The target was a DUF1934 domain-containing protein from Paenibacillaceae, possibly a single domain of it.

Target sequence: MNHKQGVTITLESKQDGESIALTYSGEWFIKENSFYIRYAEQTELGEVRNLLRYEHQMLSHSRKGAVNSEQIYALGIRRSGYYDNKVVKFELDAHTSELLLLHNDEVMMDELPTKLPFTLEWTYDLFVGEQLTGQFSNRLIIQEG

Starting antibody Fv, with each chain numbered sequentially: VH: QVQLQQSGPGLVKPSGTLSLTCAVSGASIRSDDVLSWVRQSPGRGLEWIGGIFIGLETVYSPSLKSRVTMSVDQPKNQFSLHLTSVTAADTAVYYCARQHPVNVYWGQGTLVTVSS VL: DIQLTQSPSSLSVSVGDRVTITCRASQAINGYIAWYQQKPGKAPKLLLYAVSNLQSGVPSRFSGSGSGTDFTLTISSLQPEDFATYYCQHNGAYPFFGGGTKVEIK

Modelled complex:
Amino acid sequence: MNHKQGVTITLESKQDGESIALTYSGEWFIKENSFYIRYAEQTELGEVRNLLRYEHQMLSHSRKGAVNSEQIYALGIRRSGYYDNKVVKFELDAHTSELLLLHNDEVMMDELPTKLPFTLEWTYDLFVGEQLTGQFSNRLIIQEG
Amino acid sequence: QVQLQQSGPGLVKPSGTLSLTCAVSGASIRSDDVLSWVRQSPGRGLEWIGGIFIGLETVYSPSLKSRVTMSVDQPKNQFSLHLTSVTAADTAVYYCARQHPVNVYWGQGTLVTVSS
Amino acid sequence: DIQLTQSPSSLSVSVGDRVTITCRASQAINGYIAWYQQKPGKAPKLLLYAVSNLQSGVPSRFSGSGSGTDFTLTISSLQPEDFATYYCQHNGAYPFFGGGTKVEIK
Repeated sequence: MNHKQGVTITLESKQDGESIALTYSGEWFIKENSFYIRYAEQTELGEVRNLLRYEHQMLSHSRKGAVNSEQIYALGIRRSGYYDNKVVKFELDAHTSELLLLHNDEVMMDELPTKLPFTLEWTYDLFVGEQLTGQFSNRLIIQEG
Repeated sequence: QVQLQQSGPGLVKPSGTLSLTCAVSGASIRSDDVLSWVRQSPGRGLEWIGGIFIGLETVYSPSLKSRVTMSVDQPKNQFSLHLTSVTAADTAVYYCARQHPVNVYWGQGTLVTVSS
Repeated sequence: DIQLTQSPSSLSVSVGDRVTITCRASQAINGYIAWYQQKPGKAPKLLLYAVSNLQSGVPSRFSGSGSGTDFTLTISSLQPEDFATYYCQHNGAYPFFGGGTKVEIK
């Protein structure tokens, strides 16, 4: 079994009709019942290392470096996370309404991808306390590097 | 050198909308910037209105949330404040601010008077 | 949300005095407190962030300390340019300011 593979990662994010697409080089690997996507962002503040972990109806996104943040997207559930840029720190919650794994434009039911390309899509509301502060729809496309 | 230049009307009628714009020069608005508006009533302390965490979310003061909207125009390197249904209690000096981790840059301040 | 109470609301002091200003949070916080200086007709100026970190260009006579609910700004030997109003701010999700402390000449 291939434990890791170089990939091209395209992240498309939509908020309130505005969309942004960013492309990274990174790694994809499978371990037990999870797959992982790992890539580095180069920012004006320094490097930010990203780790995404997907397992049955849950996606976690960890950012470490110039910014530290963690967020969990569990389908149908509101989960707490945080954002910390070393000057400002706060907790925020994500309530995830959609989390889909796709291959050849078809939803993969409770399976992990074994071939590239594949797409991960998720939709969530962000809350700070009781205040809805944002609604997001993300699309992560993983292709051979 | 980073500078923030505010613009917008200094007189607004009751029940109208307060609208201010903050233009950033010397640097581009980027991911992980925090763009905020703060106001200060005459002879009073500082009151945080809201903040845009670029690439993350927009958060408003709970006391103003129903009347406030903030937005960013990244191509024009500007961000804006809109406060609806104003009353005399909204009379204040309004400041914009840009925080890029430890550096905080402020606009010059705009006195907005709500009067008929 | 976290409320900040500053004390005292004002001080009358002389050049050379040691000045201590207190900021109390309504509940324990992780110490992301900032301190600002504001002079009449001017925007606030950041002095300290994350409790005790001096902003670039701020004189070393300014210091910050504290944890939990109680935080302090200290000016070790007041200078003529330090007469101003000082604000604390908790840099959380709702970064409210304290009510301010006016430091004025005796």

Nothing was tested at the bench, and all structures and effects on binding are model predictions.

## Round 1: light Gly92Tyr

Light Gly92, in CDR-L3, only grazed target Val88, Lys89 and Phe90. The modeled complex suggested that Gly92Tyr greatly loosened binding versus the starting design, which remained the current lead. No reliable pose emerged, so no new contacts could be read. A bulky ring may not fit so close to the target strand.

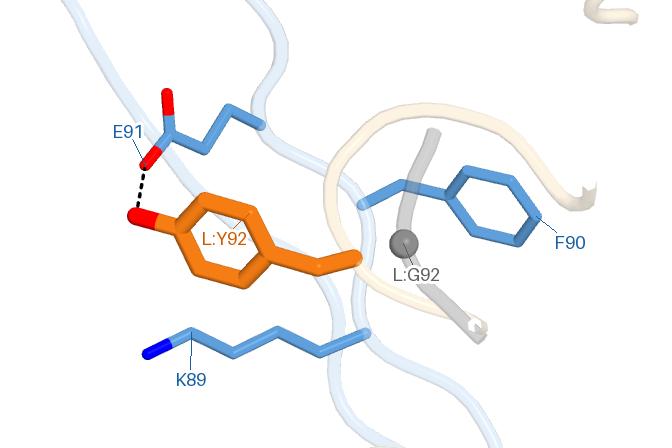
Light Gly92Tyr with target Lys89, Phe90 and Glu91, showing the old side chain in gray, the new one in orange and target residues in blue. Here and below, any dashes link polar atoms that lie close in one sampled model; some don't hold up in repeat predictions, and the text doesn't count them.

## Round 2: light Asn91Ala

Light Asn91 lay against target Val88 and made a backbone-to-backbone hydrogen bond with Lys89. Introduced into this binder, Asn91Ala was a predicted improvement for binding and was carried forward. Alanine kept both interactions, and light Tyr49 reached target Val87, although heavy Leu56, Tyr60 and His100 lost contacts. A small nonpolar group probably suited the valine better than a polar amide.

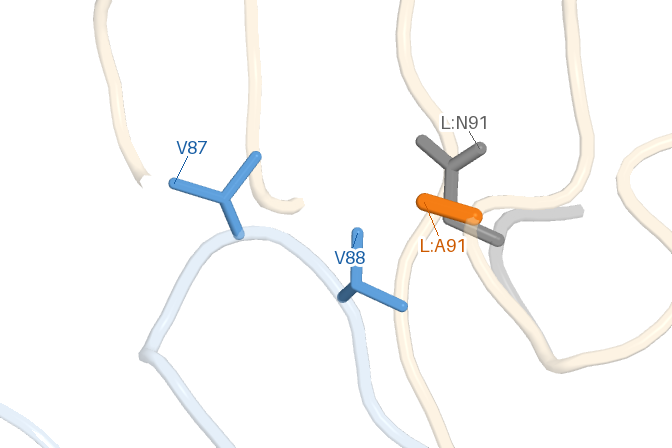
Light Asn91Ala with target Val87 and Val88.

## Round 3: heavy Glu57Leu

Heavy Glu57, in CDR-H2, rested on target Phe90. Under Glu57Leu, predicted affinity rose sharply, and this design became the current lead. Leucine packed against target Phe90 and Thr133, heavy Val59 met target Val128, and heavy Tyr60 and His100 recovered their hydrogen bonds to target Gln131 and Glu44. Burying a carboxylate is costly, so a hydrophobic side chain was likely a better match for this largely nonpolar patch.

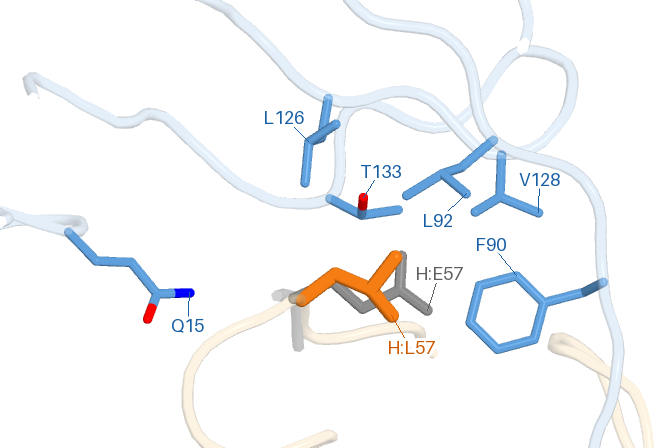
Heavy Glu57Leu with target Gln15, Phe90, Leu92, Leu126, Val128 and Thr133.

## Round 4: heavy Pro101Tyr

Heavy Pro101, in CDR-H3, sat against target Leu45. Modeling suggested that Pro101Tyr weakened binding relative to the current lead, and it was dropped. Tyrosine reached target Thr43, Leu45, Ala66, Val67 and Asn85, but the salt bridge from heavy Arg30 to target Glu44 broke, and heavy Thr58 and Val59 lost contacts. The larger ring may have gained its own packing by displacing the rest of the interface.

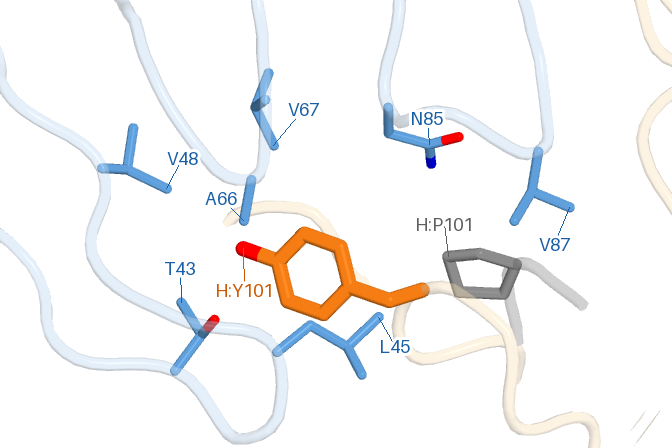
Heavy Pro101Tyr with target Thr43, Leu45, Val48, Ala66, Val67, Asn85 and Val87.

## Round 5: heavy Ser31Asn

Heavy Ser31, in CDR-H1, had no stable contact with the target. Ser31Asn was a computed setback for binding and was not kept. Asparagine hydrogen-bonded to target Glu41, while heavy Asp32 formed a salt bridge with target Arg63 but also approached the like-charged Glu41. Heavy His100 lost its bond to target Glu44, and heavy Val59 left target Val128. Those losses and the repulsion plausibly outweighed the gains.

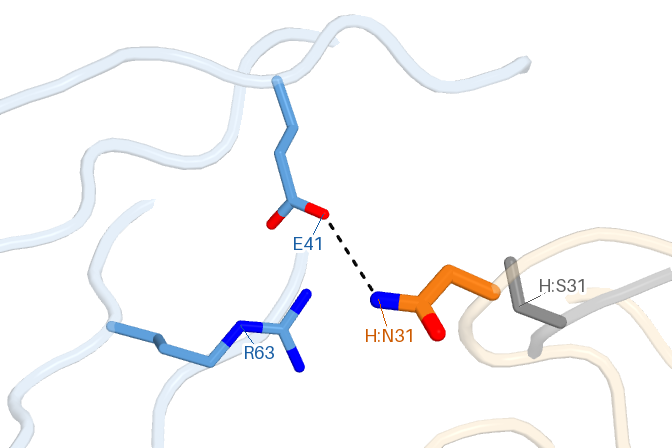
Heavy Ser31Asn with target Glu41 and Arg63.

## Round 6: light Ile33Val

Light Ile33, in CDR-L1, did not consistently touch the target. With Ile33Val, predicted affinity held steady, and the current lead stood. Valine made no lasting contact either, so trimming a methyl group here probably left the binding surface intact.

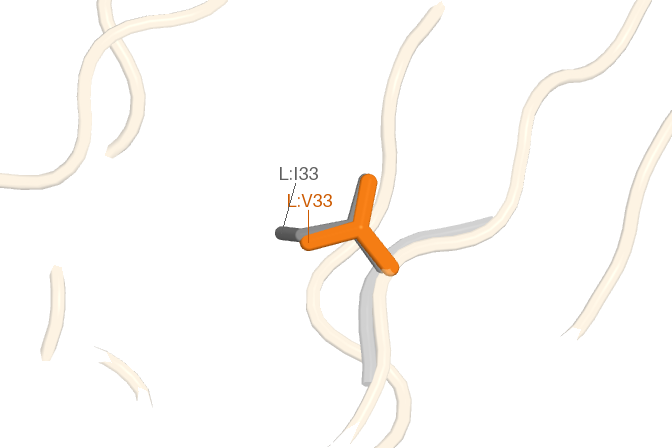
Light Ile33Val, with no target residue near enough to draw.

## Round 7: light Ala91Phe

Light Ala91 packed against target Val88 and shared a backbone hydrogen bond with Lys89. The modeled complex indicated that Ala91Phe loosened binding versus the current lead, so alanine stayed. Phenylalanine kept both interactions and added target Val87, so the contacts did not explain the decline. Since alanine outperformed both asparagine and phenylalanine, small size may matter more here than hydrophobicity alone.

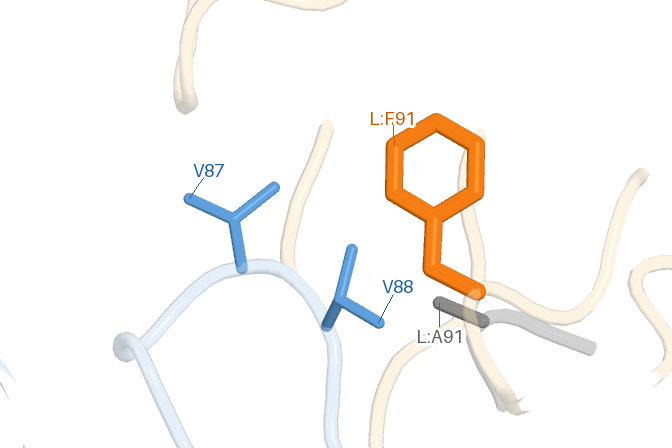
Light Ala91Phe with target Val87 and Val88.

## Round 8: heavy Asn103Gln

Heavy Asn103, in CDR-H3, made no persistent contact with the target. In this binder, Asn103Gln was predicted to be neutral for binding and was not adopted. The longer amide found no steady partner either, which likely explained the lack of effect.

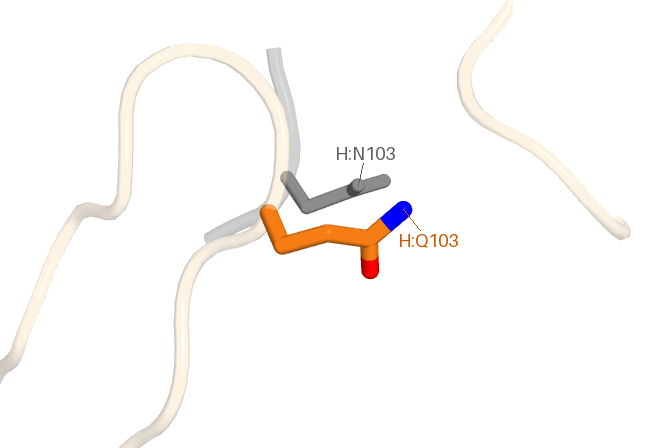
Heavy Asn103Gln, with no target residue within drawing range.

## Round 9: light Gly31Asn

Light Gly31, in CDR-L1, brushed target Lys89. Under Gly31Asn, computed affinity went down, and the current lead was retained. Asparagine had no stable contact, though light Asn30 gained a hydrogen bond to the backbone of target Lys89 and heavy Val102 packed against target Val87. These changes did not account for the drop; the loop may favor a backbone shape that glycine adopts more easily.

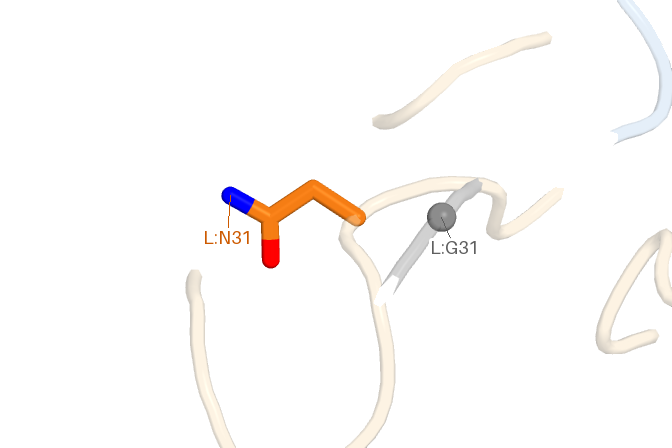
Light Gly31Asn, with the old binder overlaid on the new pose and no target residue close enough to draw.

## Round 10: heavy Tyr60Pro

Heavy Tyr60 hydrogen-bonded through its backbone to target Gln131. The model suggested that Tyr60Pro bound less tightly than the current lead, and it was set aside. Proline packed against Gln131 without that bond. CDR-H2 also rearranged: Phe53, Leu56 and Leu57 left target Val88, Tyr83 and Phe90, respectively, while heavy Ile54 took up the latter two. Proline lacks an amide hydrogen and restricts the backbone, either of which could have cost the bond.

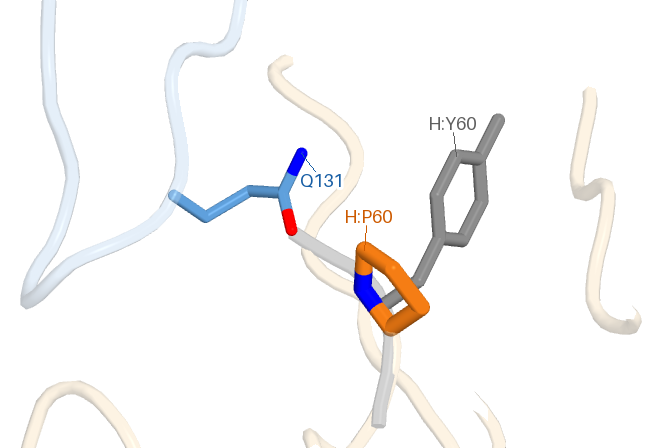
Heavy Tyr60Pro with target Gln131.

## Round 11: heavy Val102Leu

Heavy Val102, in CDR-H3, made only glancing contact with target Val87. Val102Leu was a neutral change for predicted binding and was not carried forward. Leucine touched Val87 just as lightly, suggesting a peripheral position where extra length added little.

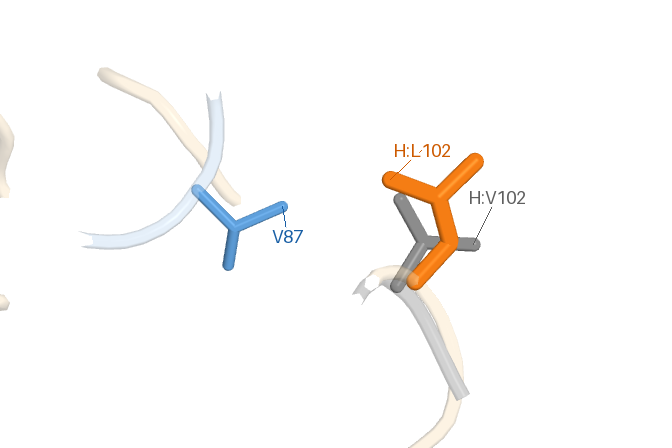
Heavy Val102Leu with target Val87.

## Round 12: light Gly92Asn

Light Gly92 still skimmed target Val88, Lys89 and Phe90. Under Gly92Asn, modeled affinity was essentially unchanged, so the current lead kept glycine. Asparagine made the same faint contacts. The position therefore did not seem to require glycine, and tyrosine's effect in round 1 more likely reflected its bulk.

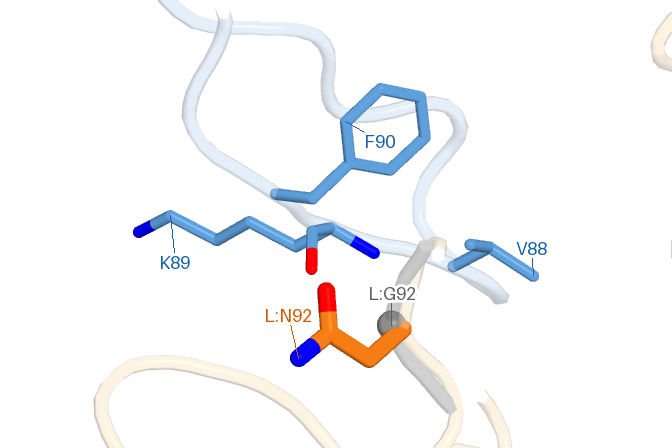
Light Gly92Asn with target Val88, Lys89 and Phe90.

## Round 13: heavy Arg30Leu

Heavy Arg30, in CDR-H1, lay along target Glu44 and formed a salt bridge with it. The modeled complex pointed to far looser binding with Arg30Leu than with the current lead, and the substitution was discarded. Leucine merely grazed target Gln42, and heavy Thr58 lost its backbone bond to target Thr133. New bonds from heavy Asp32 to target Arg63 and Tyr83 apparently could not compensate. Arginine's charge and reach probably anchored this side of the interface.

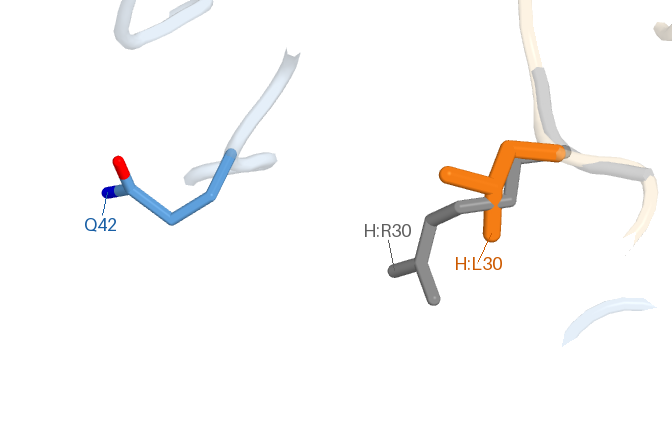
Heavy Arg30Leu with target Gln42, the old binder being overlaid on the new pose.

## Round 14: heavy Thr58Gly

Heavy Thr58 shared a backbone-to-backbone hydrogen bond with target Thr133. Introduced into the current lead, Thr58Gly was predicted to be neutral for binding and was not retained. Glycine only brushed target Gln131 and Thr133. CDR-H2 shed the same packing as in round 10, but heavy Ile54, Gly55 and Leu56 found target Tyr83, Gln15 and Thr133, respectively. The more flexible loop may have settled into a comparable arrangement.

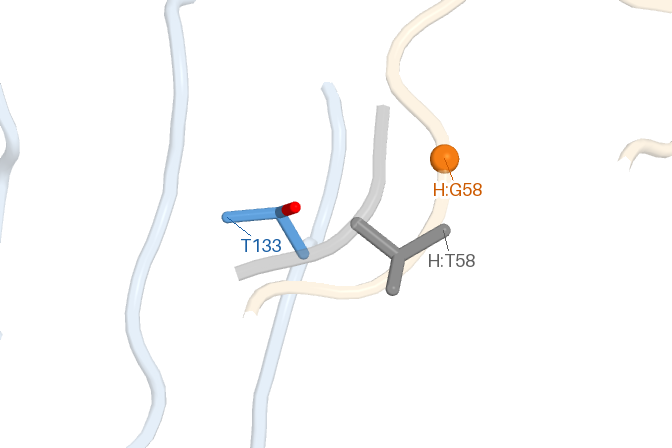
Heavy Thr58Gly with target Thr133.

## What the target wants from a binder

The best design came from round 3 and carried light Asn91Ala and heavy Glu57Leu. It was predicted to bind far better than the start, with a confidently modeled interface.

Final sequence: VH: QVQLQQSGPGLVKPSGTLSLTCAVSGASIRSDDVLSWVRQSPGRGLEWIGGIFIGLLTVYSPSLKSRVTMSVDQPKNQFSLHLTSVTAADTAVYYCARQHPVNVYWGQGTLVTVSS VL: DIQLTQSPSSLSVSVGDRVTITCRASQAINGYIAWYQQKPGKAPKLLLYAVSNLQSGVPSRFSGSGSGTDFTLTISSLQPEDFATYYCQHAGAYPFFGGGTKVEIK

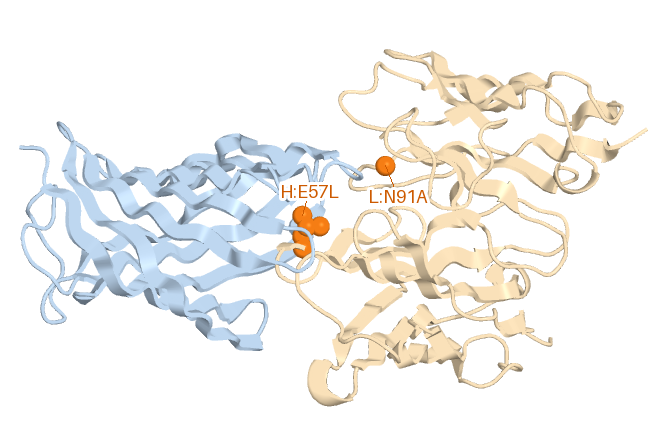
The whole final complex, with the target in pale blue, the binder in pale orange and the side chains that differ from the start as orange spheres.

The predictions favored hydrophobic coverage of target Tyr83, Val88, Phe90 and Val128, supplied by heavy Phe53, Leu56, Leu57 and Val59, with leucine strongly preferred to glutamate at heavy 57. They also favored a long, positive side chain at heavy 30 facing target Glu44, and a small nonpolar one at light 91 beside target Val88. Light Tyr32 and Tyr94, never varied, added aromatic packing and hydrogen bonds around target Asp84 and Val128.

The models argued against large aromatics at light 91, light 92 and heavy 101, proline at heavy 60, whose backbone bonded to target Gln131, and asparagine at position 31 of either chain. Conservative substitutions at light 33, heavy 102 and heavy 103 made little difference, and added contacts alone did not ensure better predicted binding.